# Mutating a minibinder against an AraC effector-binding domain

Our target is a bacterial AraC effector-binding domain-containing protein.

Target sequence: MVQVALETVTPQVLAAVTDRVQIKDIPTAWEPALYQVKAFLAERTDLGGEGRQVFVYHHPTQRDQPMEIDFGIEVPKPFEPAGAVKCVSTPEGRVASATHIGSLKTLPQTHMAIHQWCAANGHGIGGFSWETYEWGDGPDPIKTEVRYLLR

Starting binder: QEELEEEVKELMKEVKKALKKSKNSRDAWFLFMYFFRFFREFADDDDDDEPVYLLVIRLLKALIKYLSQQ

A model of the two together, with the target as the first chain:
């Protein structure tokens, strides 16, 4: 059972490709976007090395609109945009967060748990959520930090 | 199994009805889009179709319950 916590976060700078993605394309849009970010970082040793993969979801304001997603990798400092790769930041402030351990197939359960927790505790969601991926190594499980900006 | 697939279709209709009746909720719409992503991804999994449908059914029922409490 995932535990949801209230925490205060500061922005994390990302090198990201932003795409407006139709619902049917969301599962596959990340690959070409992330490839561009990785290619950019390979040429920028001052920015590369230790960043985690971060996907930032901009929640749609109207039905049937595509979802805007920043497909990103953490970088240690701001930088000038290059081609499709731009400098963006994760939101700051109060978040509801949970650590998802294991298969990405069950990620929706963690997202639902956060929504339920927010409703039960009287928190409004502020239109952004993001996933930070920590890939396992050998027997270590995948960890995904899921955060929702609160109003 | 066809029974599970039909149950998923019926639950999707219920979710859409609940979304239409909910107040303009940005949160509910995002969650629906996020879940829809995983339906397609899970449905194409060759490992084990029946457990995937059972997970989808559980998630849809949870979503309907959540929407009804808004």
């Amino acid at each position: 059972m995932v535990q949801v916590a209230l925490e205060t976060v500061t922005p994390q700078v990302l090198a990201a490709v932003t795409d407006r993605v139709q619902i049917k394309d969301i599962p596959t849009a990340w690959e070409p976007a992330l490839y561009q970010v990785k290619a950019f970082l390979a040429e920028r040793t001052d920015l590369g090395g230790e960043g985690r993969q971060v996907f930032v979801y901009h929640h749609p304001t109207q039905r049937d609109q595509p979802m805007e997603i920043d497909f990103g990798i953490e970088v240690p400092k701001p930088f000038e945009p290059a081609g499709a790769v731009k400098c963006v930041s994760t939101p700051e402030g109060r978040v509801a967060s949970a650590t998802h351990i294991g298969s990405l197939k069950t990620l929706p359960q963690t997202h639902m748990a956060i929504h339920q927790w927010c409703a039960a505790n009287g928190h409004g969601i502020g239109g952004f959520s993001w996933e930070t991926y920590e890939w396992g190594d050998g027997p270590d499980p995948i960890k995904t930090e899921v955060r929702y900006l609160l109003r | 199994q066809e029974e599970l697939e039909e149950e998923v279709k019926e639950l999707m209709k219920e979710v859409k009805k609940a979304l239409k009746k909910s107040k303009n909720s940005r949160d509910a719409w995002f969650l629906f889009m996020y879940f829809f992503r995983f339906f397609r991804e899970f449905a194409d999994d060759d490992d084990d179709d029946e457990p995937v449908y059972l997970l989808v059914i559980r998630l849809l029922k949870a979503l309907i319950k959540y929407l009804s409490q808004q």

Every structure and outcome here comes from computer prediction, and none has been measured in an experiment.

## Phe38Tyr and Leu59Asp

We begin with Phe38Tyr in the binder's second helix and Leu59Asp in its third, and this candidate ties with the starting baseline in silico. Tyrosine keeps phenylalanine's contacts with target Leu107 and Pro108, adding Leu104 and Lys105. Aspartate only grazes target Pro108 and Gln109, where leucine packed. A gain may offset a loss, but we keep neither mutation.

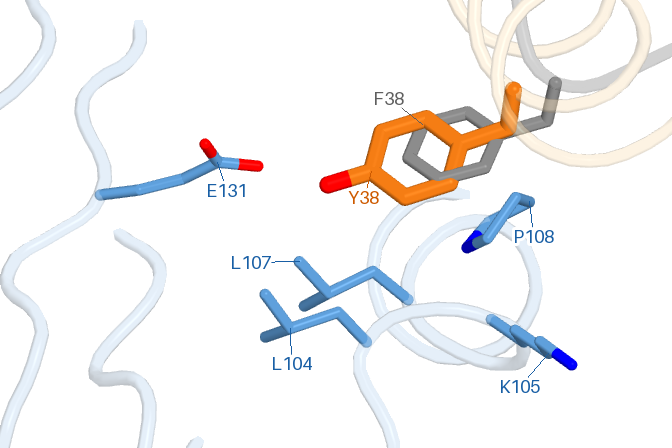
Phe38Tyr beside target Leu104, Lys105, Leu107 and Pro108, with the old side chain gray, the new one orange and target residues blue. The close-ups each come from a single predicted structure, whose polar contacts are dashed; some don't hold up in repeat predictions, and the text doesn't count them.

## Asp27Glu and Arg37Lys

With Asp27Glu and Arg37Lys, both in helix 2, the candidate outperforms the baseline in silico. Glutamate still touches target Ile125 and, being longer, also hydrogen-bonds to His59. Lysine gives up arginine's contact with target Pro27 and its hydrogen bond to Tyr57, but rests against Ile26 and Tyr57. The extra reach at 27 may help, though we cannot divide the credit. Both mutations enter the baseline.

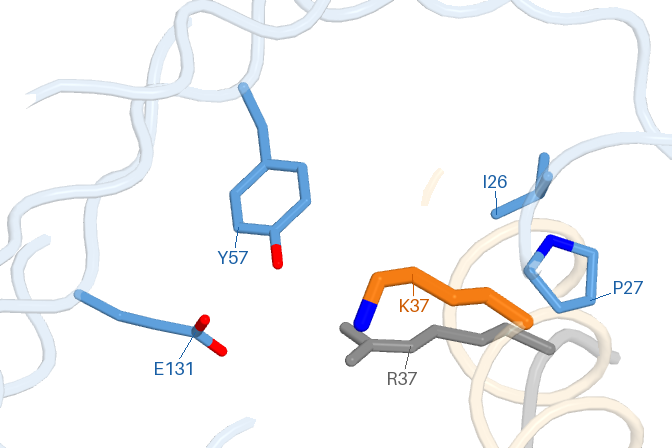
Arg37Lys with target Ile26, Pro27 and Tyr57.

## Arg26Gln and Phe30Asp

Next come Arg26Gln and Phe30Asp, which underperform severely in silico, leaving no reliable complex to inspect. In the baseline, binder Arg26 hydrogen-bonds to the backbone of target His59 and Pro60, while binder Phe30 nestles against target Tyr57, His59, Met67 and Tyr148. A small, charged aspartate plausibly suits that largely aromatic patch poorly, though losing arginine could also matter.

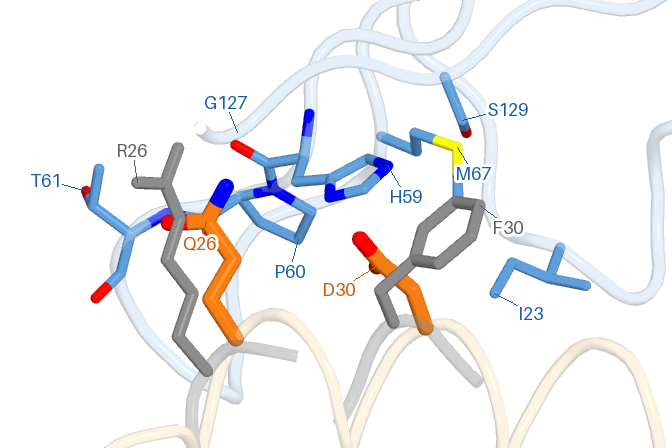
Arg26Gln and Phe30Asp near target His59, Pro60, Thr61 and Met67.

## Met33Ala and Lys37Leu

The pairing of Met33Ala and Lys37Leu underperforms in silico. Methionine touches target Ile23, Pro60 and Met67, whereas alanine reaches only Ile23. Leucine keeps target Ile26 but trades Tyr57 for Pro27. Shorter side chains may leave this surface less well covered.

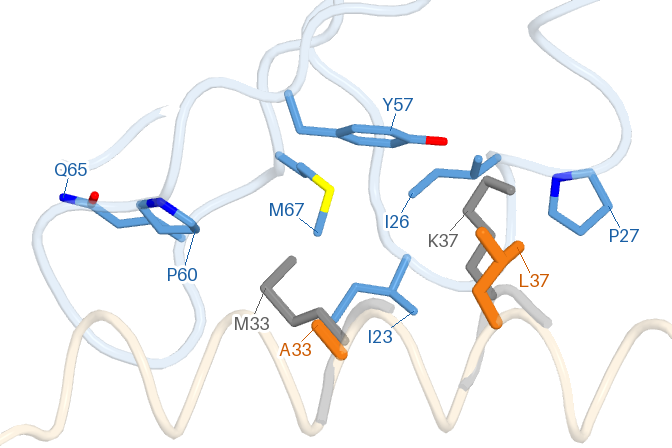
Met33Ala and Lys37Leu among target Ile23, Ile26, Pro27, Tyr57, Pro60 and Met67.

## Leu59Val

Leu59Val, on its own, underperforms the baseline in silico. Leucine lies against target Pro108 and Met112, and valine meets Gln109 instead. Lost hydrophobic packing is one possible reason, and valine is also less at home in a helix.

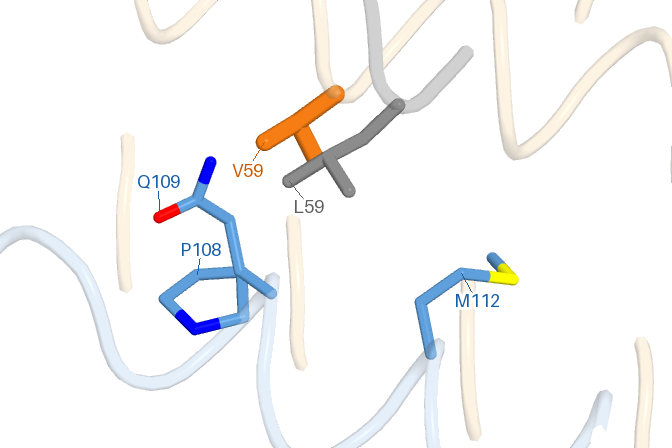
Leu59Val alongside target Pro108, Gln109 and Met112.

## Met33Tyr and Asp45Trp

Now take Met33Tyr with Asp45Trp, a candidate that underperforms in silico. Tyrosine retains methionine's partners and adds a hydrogen bond to the backbone of target Gln65. In a binder loop, tryptophan reaches target Lys105, where aspartate had no lasting contact. These gains do not explain the result, although elsewhere binder Arg26 loses its hydrogen bond to target Pro60.

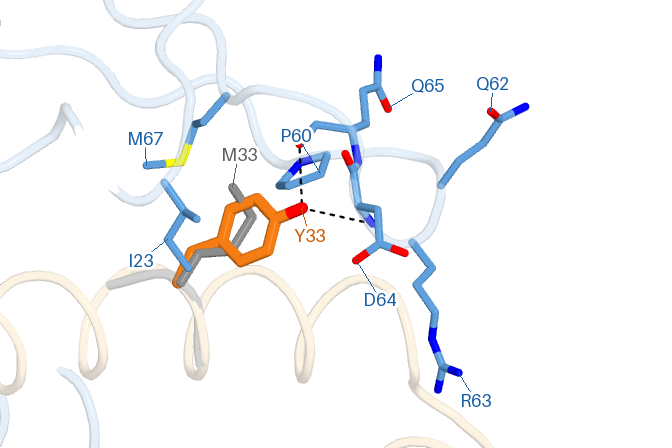
Met33Tyr with target Ile23, Pro60, Gln65 and Met67.

## Arg26Lys and Tyr34Asn

Combining Arg26Lys and Tyr34Asn, we get a candidate that underperforms badly in silico and has no trustworthy placement. Binder Tyr34 ordinarily packs against target Tyr57 and Pro108 and hydrogen-bonds to His111 and Glu131. Asparagine is probably too short for that, and lysine offers fewer hydrogen-bond donors than arginine. Either could be responsible.

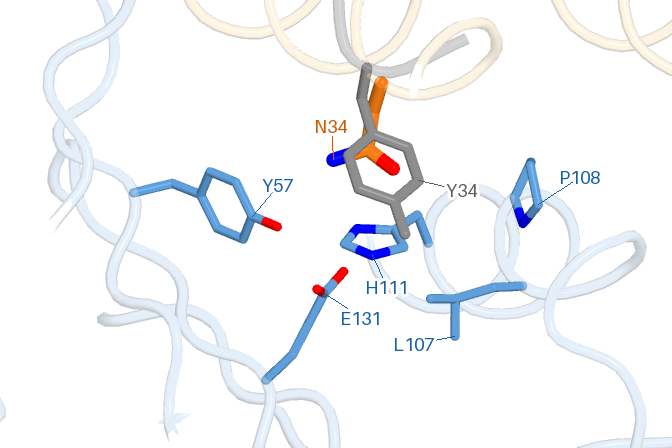
Tyr34Asn near target Tyr57, Pro108, His111 and Glu131.

## Phe30Leu and Met33Ile

Phe30Leu and Met33Ile together underperform by a wide margin in silico. The binding arrangement becomes uncertain, so we have only the old contacts, in which both residues touch target Met67. Both replacements are hydrophobic, which suggests that shape matters too: leucine lacks the flat ring, and isoleucine lacks methionine's flexible reach.

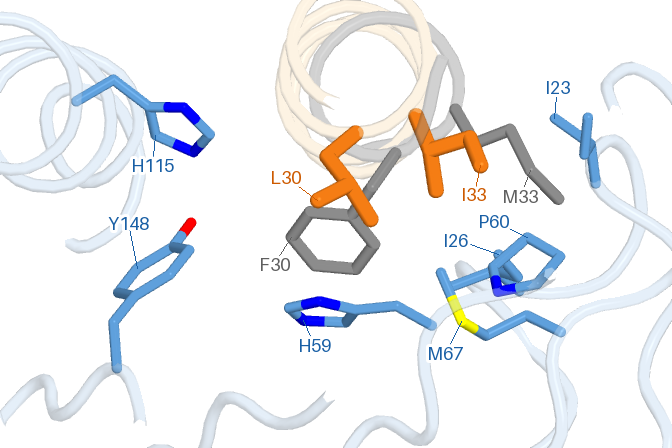
Phe30Leu and Met33Ile amid target Ile23, His59, Pro60, Met67 and Tyr148.

## Tyr34Phe and Lys37Arg

For Tyr34Phe with Lys37Arg, the candidate heavily underperforms in silico, without a dependable docked structure. Phenylalanine lacks the hydroxyl that lets tyrosine bond to target His111 and Glu131. Arginine replaces a lysine lying against target Ile26 and Tyr57, but the starting binder accommodated arginine there. Suspicion therefore falls on the missing hydroxyl, without proof.

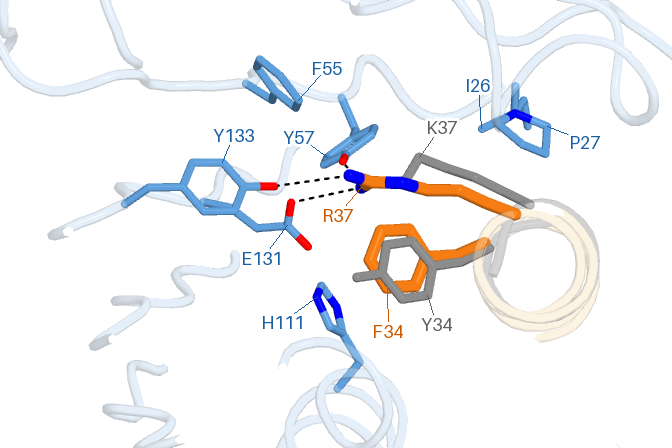
Tyr34Phe and Lys37Arg with target Ile26, Tyr57, His111 and Glu131.

## Phe30Asn and Arg40Ala

Phe30Asn plus Arg40Ala also greatly underperforms in silico, and no convincing complex emerges. Asparagine removes the ring from beside target Tyr57 and Tyr148. Alanine cannot supply arginine's hydrogen bond to the backbone of target Lys24 and is unlikely to match its packing against Pro27. Either loss might be costly, and the baseline stands.

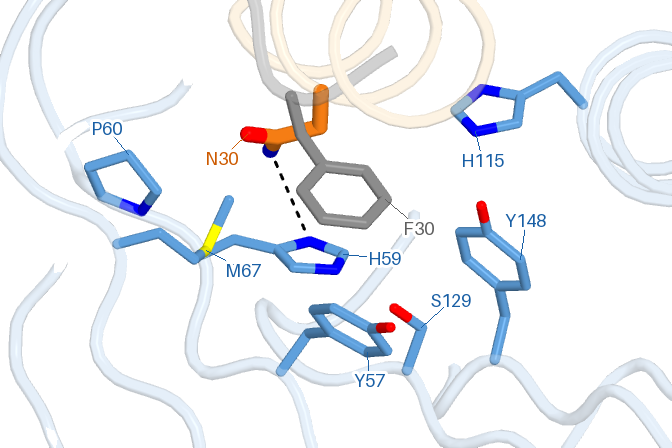
Phe30Asn beside target Tyr57, His59, Met67 and Tyr148.

## Tyr66Phe

Turning to helix 3, Tyr66Phe outperforms the baseline in silico. Tyrosine only brushes target Ala119, whereas phenylalanine settles against Met112, His115, Gln116 and Ala119. Without a hydroxyl that needs water or a bonding partner, the ring may lie more easily on this target helix. We carry it forward.

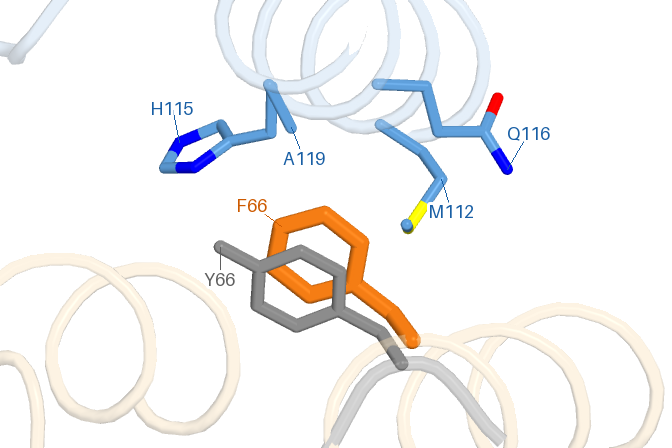
Tyr66Phe against target Met112, His115, Gln116 and Ala119.

## Met33Asp and Arg40Lys

Adding Met33Asp and Arg40Lys gives a candidate that outperforms this updated baseline in silico. Aspartate keeps target Ile23, drops methionine's contacts with Gln22 and Met67, and forms a salt bridge with Arg63. Lysine loses arginine's contact with target Pro27 and sits near Lys24, a like charge. The salt bridge is the more appealing explanation, but neither mutation is tested alone. We keep both.

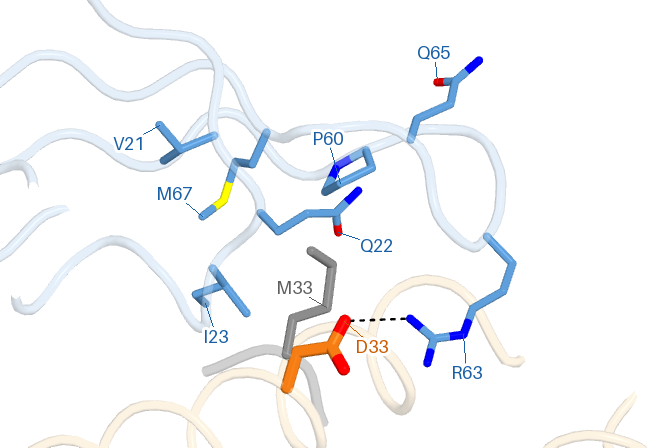
Met33Asp near target Gln22, Ile23, Arg63 and Met67.

## Trp29Phe and Ala62Gln

With Trp29Phe in helix 2 and Ala62Gln in helix 3, the design sharply underperforms in silico. Phenylalanine keeps tryptophan's contact with target Arg63 and adds Thr61 and Gln62. Glutamine, like alanine, only skims target Met112. These local contacts offer little explanation.

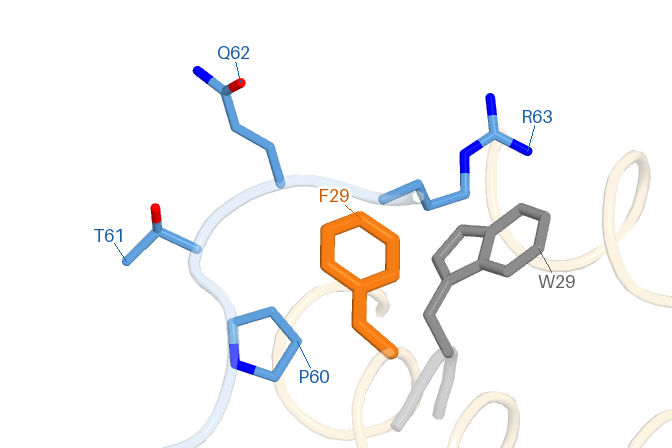
Trp29Phe with target Thr61, Gln62 and Arg63.

## Trp29Phe

Trp29Phe alone underperforms steeply in silico, so this mutation is enough to cause a large drop. Either ring touches target Arg63, but tryptophan's broader, more electron-rich face may suit arginine better. In both Phe29 candidates, binder Glu27 also loses a hydrogen bond to the backbone of target Gly127, hinting at a shift in how the helix sits.

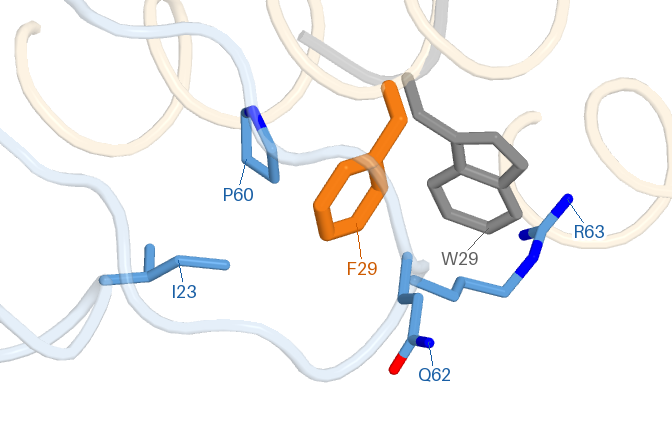
Trp29Phe beside target Ile23, Pro60, Gln62 and Arg63.

## Tyr34Val

The Tyr34Val candidate markedly underperforms in silico. Valine still touches target Pro108 and His111, but the hydrogen bonds to His111 and Glu131 disappear. This time position 34 is isolated. Together with the asparagine and phenylalanine candidates, the result suggests a need for a hydroxyl held at the end of a ring.

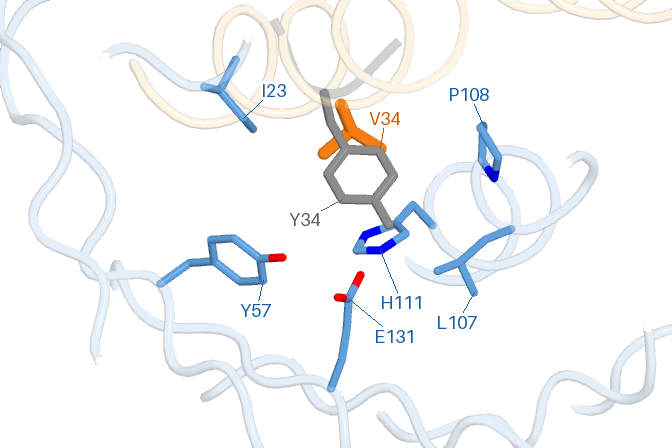
Tyr34Val near target Pro108, His111 and Glu131.

## Lys40Ala and Leu54Glu

Lys40Ala paired with Leu54Glu underperforms substantially in silico. Alanine removes the like charge near target Lys24 and makes only glancing contact there and at Pro27. Neither residue at 54 steadily touches the target, so glutamate might instead disturb the binder's own fold. Binder Glu27 also loses its hydrogen bonds to target His59 and Gly127, but the cause remains unresolved.

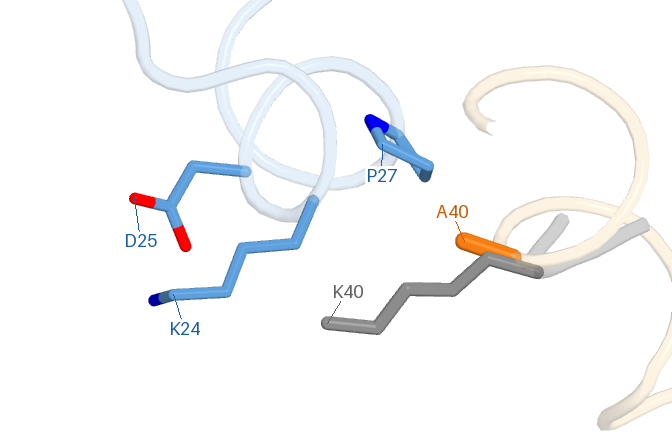
Lys40Ala by target Lys24, Asp25 and Pro27.

## What this target wants

Our best design carries Asp27Glu, Met33Asp, Arg37Lys, Arg40Lys and Tyr66Phe. It far outperforms the starting binder in silico, and its interface is predicted with confidence.

Its sequence: QEELEEEVKELMKEVKKALKKSKNSREAWFLFDYFFKFFKEFADDDDDDEPVYLLVIRLLKALIKFLSQQ

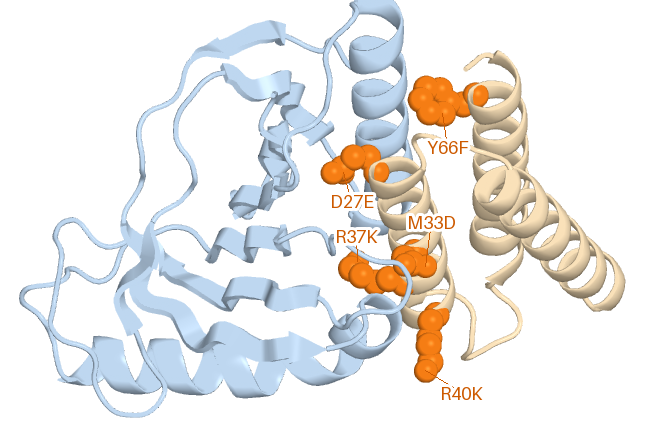
The whole final complex, with the target pale blue, the binder pale orange and side chains that differ from the start as orange spheres.

The predictions favor an aromatic-rich helix 2. The clearest preferences are binder Tyr34, bonding to target His111 and Glu131, and binder Trp29, against target Arg63. Binder Phe30 also seems to need its ring beside target Tyr57 and Tyr148, though it only ever changes with a partner. On helix 3, the predictions prefer leucine to valine at 59, near target Pro108, and phenylalanine to tyrosine at 66, along target Met112 to Ala119.

Around that core, the favored binder has Arg26 bonding to the target's backbone, Glu27 reaching target His59, Asp33 pairing with target Arg63, and lysines at 37 and 40. All of these rest on paired mutations, so hold them more loosely.

The predictions advise against shrinking the rings at 29, 30 and 34 or removing Tyr34's hydroxyl, and they give no reason to assume that a conservative swap is safe or that added contacts will improve a design.